# A helical minibinder against the toxin CcdB

The starting design was an 81-residue helical minibinder that laid several of its helices across the C-terminal helix and neighbouring strands of the toxin CcdB from Nevskiales.

Target sequence: MARFQAYRNTRPSRAEVPFLLDVQSDLVQTGSRLVVPLVRKERYGRLYTRLNLEFTVEGLAVVAAVSDLAAVDARELREAVADLAAQHAEILSAIDFLISGY

Starting design: SLNLGAVFLAIRPALASGDPELEERARRLLASLARRFGLGDPDALVAKVARKRDEHRDEWRRPFEAHRDDVLAIIEAAERS

Structure prediction before any mutation:
Amino acid sequence: MARFQAYRNTRPSRAEVPFLLDVQSDLVQTGSRLVVPLVRKERYGRLYTRLNLEFTVEGLAVVAAVSDLAAVDARELREAVADLAAQHAEILSAIDFLISGY
Amino acid sequence: SLNLGAVFLAIRPALASGDPELEERARRLLASLARRFGLGDPDALVAKVARKRDEHRDEWRRPFEAHRDDVLAIIEAAERS
């Protein structure tokens, strides 16, 4: 597992949320990973400018739903399908905005 | 299974609630989450968010006054997890 990789979602929610973006610091090993759901853009009902990051993963337009930041069991992150590390600054900025409000 | 986005969104109005006990609970919860998920130094994160609360107190307090029961429920659930 590596930070800022997108993984295929294997849960029933995969119809709405095809991928999970790993944002967990590599310095913390707890058996869980902090993830941002990557939601199909046409299924995401609203856009918040400071929290709305758009990506294309496997040809799908997705929105990083930072407001739905969650922890999942690390064993659920099996199939890496995209590396979003080049966009780490925007991803971290959106998470910082969620936490601090600014 | 915990929605951490909802928890962080609830921490802000709780920190601006004007209730010293709830404000302390929110600070402890934020520090705990920083340790658990590696969000940086817990004391530094709490201090940063508290400074932002001071700069935006009315903006953060308004959602608490409007959604008090929801904020309290989210904070309580997060403390148990």

On the binder's first helix, Leu4 rested against the target's Leu34, Leu69 and Ala70, and both Leu4 and Gly5 made backbone hydrogen bonds with that Leu69. The binder's Phe8 covered target Leu69, Leu98 and Ile99, while its Phe37, on the second helix, met target Leu34 and Ala71. Further along, binder Lys48 formed a salt bridge with target Asp96, and the binder's Lys52, His56, Glu59 and Trp60 surrounded the target's terminal Tyr102.

Every structure and outcome here came from prediction, and binding was never measured. Each mutant was built on, and compared with, the best design up to that point, called the working design. Mutations always refer to the binder.

## The first two helices and the target's tail

The mutation p.Gly5Tyr was predicted to be damaging. Gly5 had approached the target's Leu69 closely enough for a backbone hydrogen bond, whereas the tyrosine mutant could not be placed on the target with confidence. A large ring probably did not fit where the backbones met.

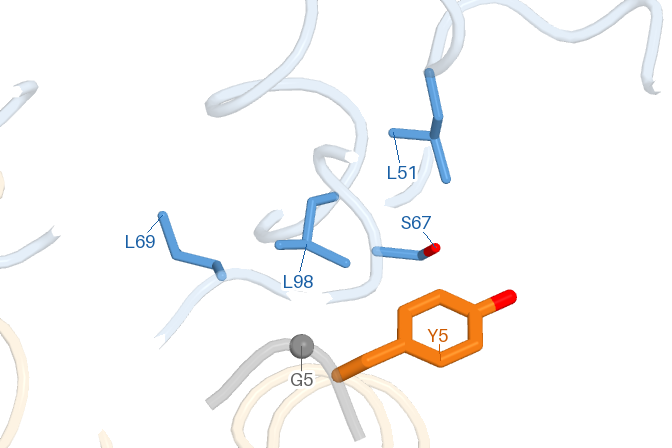
Binder p.Gly5Tyr near target Ser67, Leu69 and Leu98, with the old side chain in gray, the new one in orange and target residues in blue. In every panel, a dashed line is a polar contact in that particular model; the text follows the consensus of the predictions, so the two can differ.

With p.Asp41Glu, the predicted effect was neutral. This loop position had no lasting contact with the target as either acid, so the extra methylene had little to act on. The starting design stayed in place.

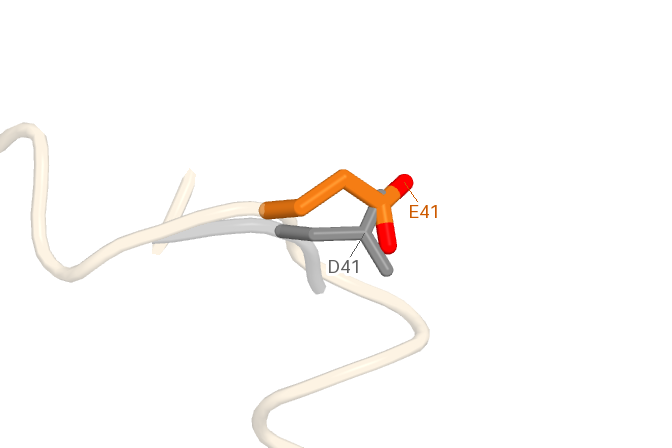
Binder p.Asp41Glu, with no target residue near enough to draw.

The modelled interface improved with p.Phe37Leu + p.Trp60Tyr, which became the working design. Leu37 kept phenylalanine's contact with target Leu34, traded target Ala71 for Leu69, and hydrogen-bonded through its backbone to target Arg3. Tyr60 stayed against target Tyr102 and added a hydrogen bond to the backbone of target Ser100.

Elsewhere, binder Arg36 engaged the target's Gln24, Ser25 and Leu34, while binder Gly5, Leu9 and Lys52 lost their contacts with target Leu69, Leu98 and Tyr102, respectively. The smaller side chains may have let the binder settle differently, though their contributions could not be separated.

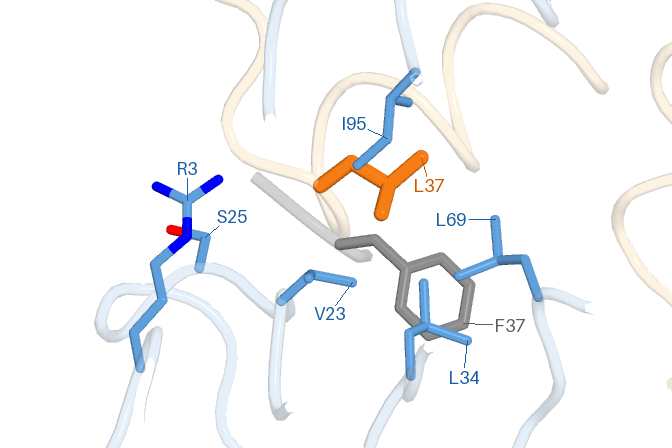
Binder p.Phe37Leu among target Val23, Leu34, Leu69 and Ile95, with the old binder laid onto the new pose.

The mutant p.Asn3Lys scored level with the working design and was not kept. Asparagine had only grazed the target's Ser67, Asp68 and Leu69. Lysine brushed just Leu69 and formed no salt bridge with the nearby aspartate, while binder Leu4 lost touch with target Ala70.

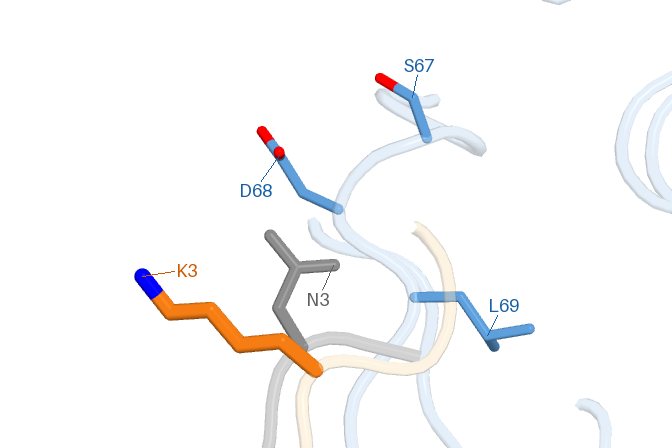
Binder p.Asn3Lys beside target Ser67, Asp68 and Leu69.

Next, p.Arg36Ile + p.Lys52Val was predicted to boost binding, and both mutations were carried forward. Ile36 gave up arginine's hydrogen bonds to target Gln24 and Ser32, but lay against target Gln24 and Leu34 and preserved the backbone bond to target Ser25. Val52 touched target Tyr102 as well as Ser100, which had been lysine's only partner. Compact nonpolar side chains plausibly covered these surfaces at less cost than flexible, charged ones, although neither mutation was tried alone.

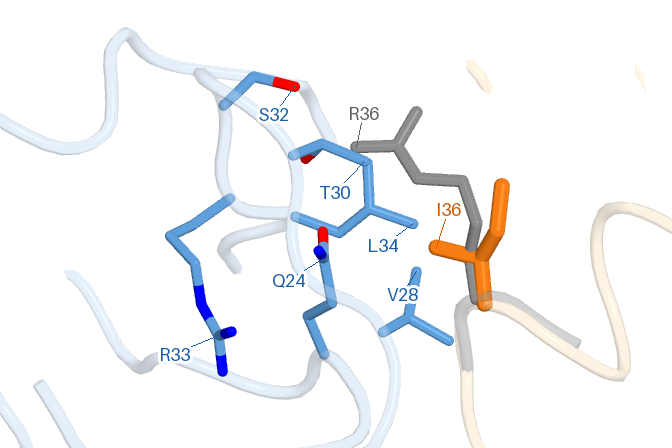
Binder p.Arg36Ile near target Gln24, Ser32 and Leu34.

## Around the target's Leu69 and Ile99

The predicted effect of p.Phe8Tyr + p.Leu30Met was strongly negative. Tyr8 retained phenylalanine's contacts with target Leu98 and Ile99 and also reached target Leu69. Met30 pressed on target Ile99, which leucine had only skimmed, and binder Leu39 picked up target Leu92. However, binder Arg12 lost the hydrogen bonds it had by then formed to the backbone of target Leu98 and Ile99. That loss may have outweighed the added packing, and the pair was dropped.

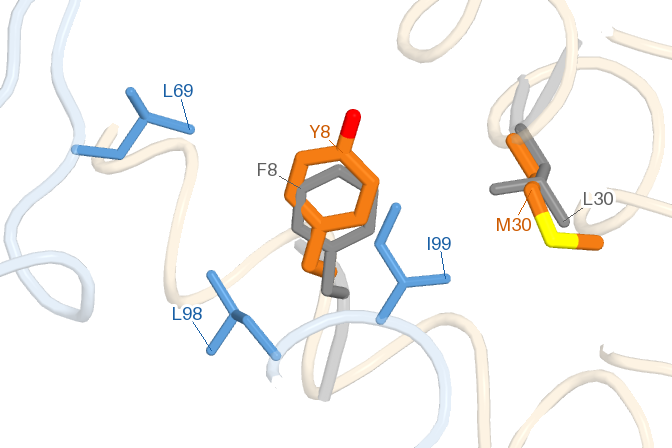
Binder p.Phe8Tyr and p.Leu30Met against target Leu69, Leu98 and Ile99.

The combination p.Phe8Tyr + p.Leu37Phe scored far below the working design. Tyr8 now touched only target Leu98, while Phe37 added target Ile95 and Ile99 to leucine's partners. Binder Leu4 lost its backbone bond to target Leu69, and binder Arg12 again let go of the target backbone. Since both Tyr8 mutants shared that last defect, a hydroxyl crowding this greasy patch was the likely suspect, though it was never tested in isolation.

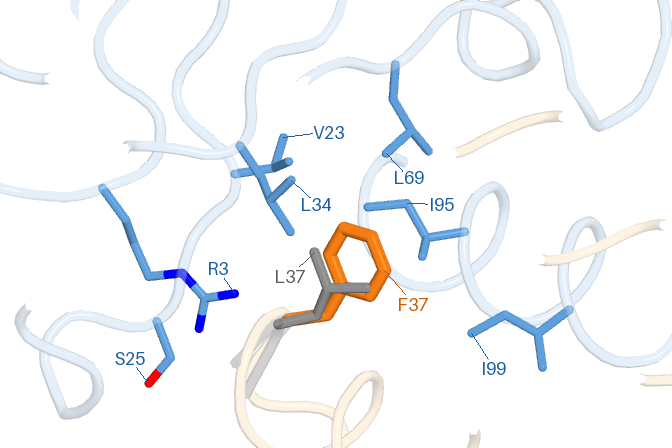
Binder p.Leu37Phe surrounded by target Val23, Leu34, Leu69, Ile95 and Ile99.

On its own, p.Ala6Pro was predicted to be advantageous and joined the working design. Neither side chain made steady contact with the target, but the binder's N-terminus gained a foothold: its Ser1 hydrogen-bonded to target Arg11 and touched target Val72, and its Leu2 paired backbones with target Ala71. Binder Leu4 meanwhile lost its packing against target Leu69. Proline is often well accommodated in a helix's first turn, and its rigidity may have oriented the preceding residues toward the target's strand.

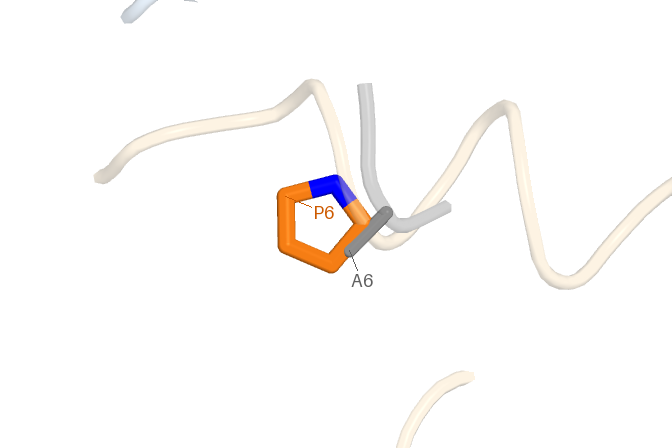
Binder p.Ala6Pro, with no target residue close enough to show.

The modelled interface deteriorated sharply with p.Leu37Glu + p.His56Gly. Leu37 had nestled among the target's Val23, Leu34 and Leu69, and His56 had leaned on target Tyr102. The mutant had no reliable docking position. Burying a carboxylate among nonpolar residues is costly, and glycine removed a ring contact, so either could have contributed.

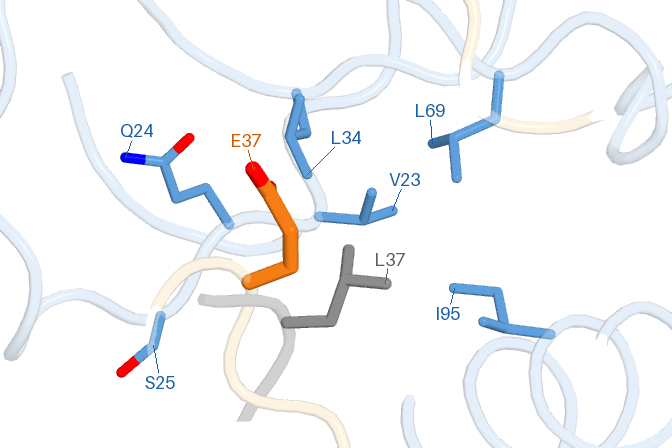
Binder p.Leu37Glu near target Val23, Leu34 and Leu69, with the mutant laid onto the earlier design's pose.

For p.Leu30Glu + p.Leu37Asn, the prediction was greatly diminished binding, and no dependable pose emerged. Asparagine is close to leucine in size but would have put a polar amide into the same hydrophobic pocket, while Glu30 would have brought a charge near target Ile99. Both mutants with a polar residue 37 thus suggested that the pocket needed a nonpolar occupant, although each carried another mutation. Neither was kept.

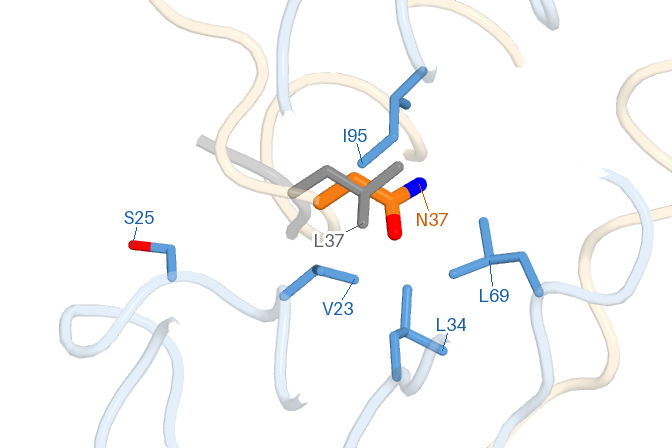
Binder p.Leu37Asn near target Val23, Leu34, Leu69 and Ile95, with the mutant superimposed on the earlier design's pose.

## The rim and the positions behind it

The mutant p.Leu45Gln scored above the working design and replaced it. On the third helix, leucine had lightly touched target Asp96 and Ile99, and glutamine merely brushed Asp96. A polar residue may have suited this edge beside an acid, but no new contact explained the gain.

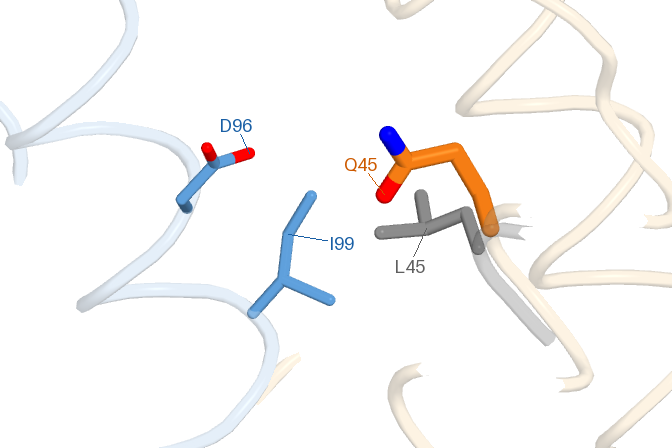
Binder p.Leu45Gln next to target Asp96 and Ile99.

The pair p.Asp41Glu + p.Val71Ile was predicted to be tolerated, without benefit, and was left behind. Both conservative swaps lay away from the target. Binder Leu4 regained its packing on target Leu69, with no apparent effect on the outcome.

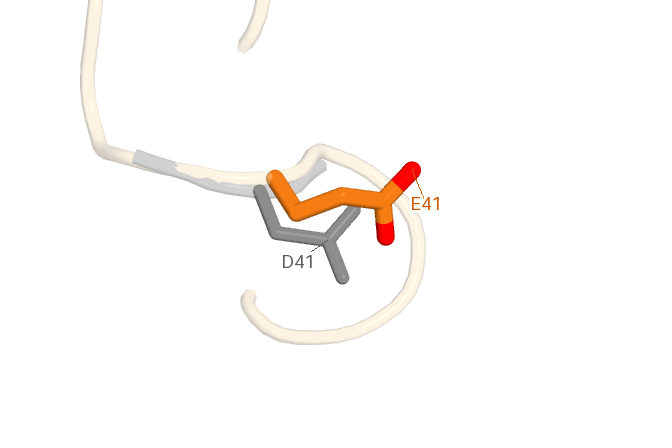
Binder p.Asp41Glu, with no target residue within drawing distance.

The predicted effect of p.Pro13Ala + p.Ala50Leu was positive, and the working design took up both. Neither position held a steady target contact before or after. Binder Leu4 recovered its packing on target Leu69, and binder Leu37 lost target Val23, but the previous mutant had shown the same recovery without a gain. The benefit may instead have been internal, with alanine regularizing the first helix or leucine supporting the third.

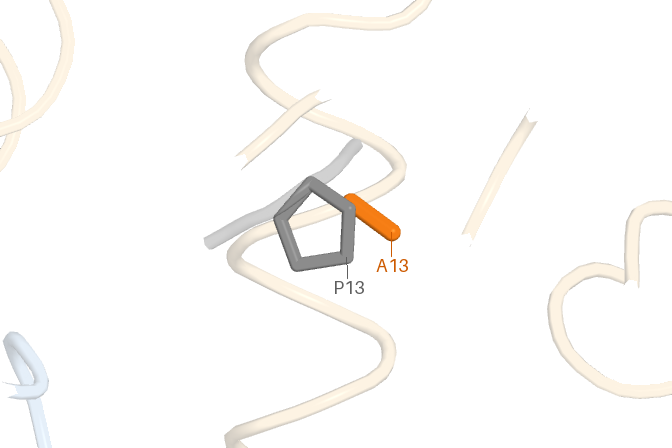
Binder p.Pro13Ala, with no target residue near enough to appear.

## The flanks of the site and the target's C-terminal helix

Restoring starting residues with p.Ile36Arg + p.Tyr60Trp was predicted to be very damaging. Arg36 made more contacts than isoleucine, including hydrogen bonds to target Gln24, Thr30 and Ser32, and binder Glu59 bonded to target Tyr102. Trp60, however, lacked tyrosine's hydrogen bond to the target's Ser100 backbone and only grazed Ser100 and Tyr102. Binder Asn3 also slipped off target Asp68. Exposed hydrogen bonds compete with water and perhaps could not repay the looser hold on the tail. Ile36 and Tyr60 stayed.

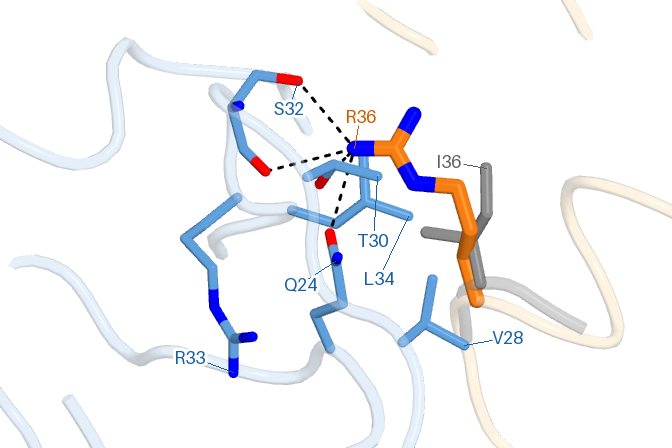
Binder p.Ile36Arg among target Gln24, Val28, Thr30, Ser32 and Leu34.

With p.Leu39Phe + p.Val52Trp, the modelled interface deteriorated, so neither was adopted. Leu39 had touched only target Ile95, and phenylalanine spread onto target Asp96 and Ile99 too. Trp52 met the same target Ser100 and Tyr102 as valine, while binder His56 gained a hydrogen bond to that tyrosine. The contacts did not explain the decline, though the bulky rings may have fitted less comfortably.

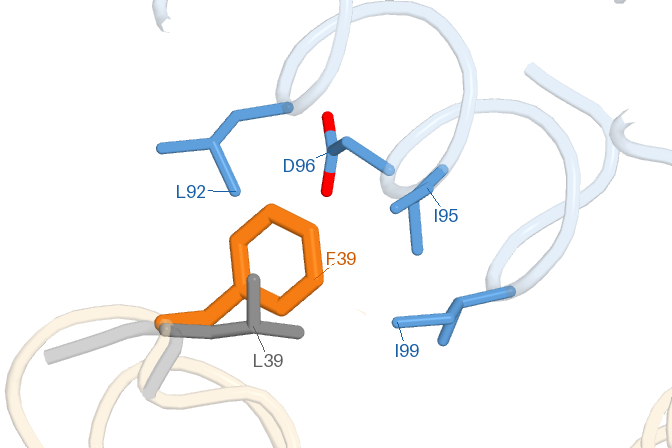
Binder p.Leu39Phe against target Leu92, Ile95, Asp96 and Ile99.

The mutant p.Leu4Glu + p.Leu39Met scored about the same as the working design and was not retained. Glu4 preserved leucine's packing on target Leu34 and Leu69 and its backbone bond to the latter. Met39 extended from target Ile95 to Leu92, Asp96 and Ile99. Both could have been neutral, or methionine's broader reach could have offset a cost of the new charge.

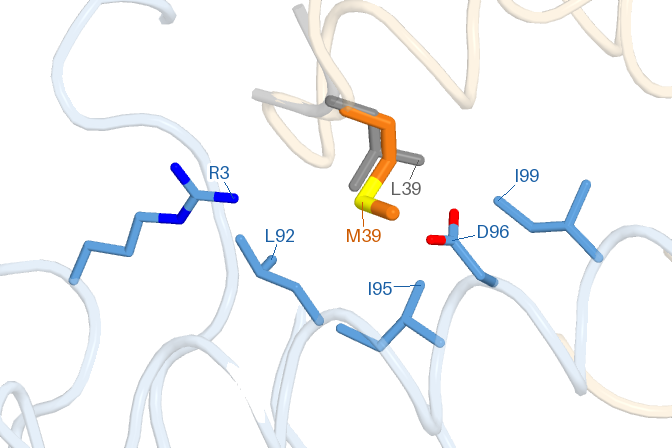
Binder p.Leu39Met near target Arg3, Leu92, Ile95, Asp96 and Ile99.

## What the target asked of a binder

The best design overall carried p.Ala6Pro + p.Pro13Ala + p.Arg36Ile + p.Phe37Leu + p.Leu45Gln + p.Ala50Leu + p.Lys52Val + p.Trp60Tyr. It scored far above the starting design, with a confidently modelled interface.

Final design: SLNLGPVFLAIRAALASGDPELEERARRLLASLARILGLGDPDAQVAKVLRVRDEHRDEYRRPFEAHRDDVLAIIEAAERS

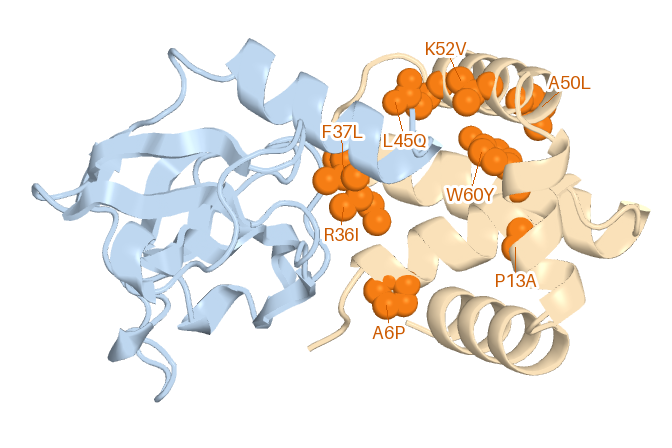
The final complex, with the target in pale blue, the binder in pale orange and the side chains changed from the start as orange spheres.

The predictions favored a snug hydrophobic centre, with binder Leu37 against target Leu34 and Leu69, Ile36 beside it, and Phe8 over target Leu98 and Ile99. Hydrogen bonds to the target's backbone framed that centre: binder Leu2 to Ala71, Leu4 to Leu69, Ile36 to Ser25, and Arg12 to Leu98 and Ile99. At the target's tail, they favored a compact Val52 and a hydrogen-bonding Tyr60 on the binder, with its His56 against target Tyr102 and its Lys48 paired with target Asp96. Behind the contacts, they preferred binder Pro6, Gln45 and the pair of Ala13 and Leu50.

They argued against bulk at binder position 5 and, from combined mutations only, against a polar residue at 37, tyrosine at 8, tryptophan at 60, and large aromatics at 39 and 52 together. Extra contacts alone did not bring better predicted binding, particularly when hydrogen bonds to the target's backbone were lost in exchange.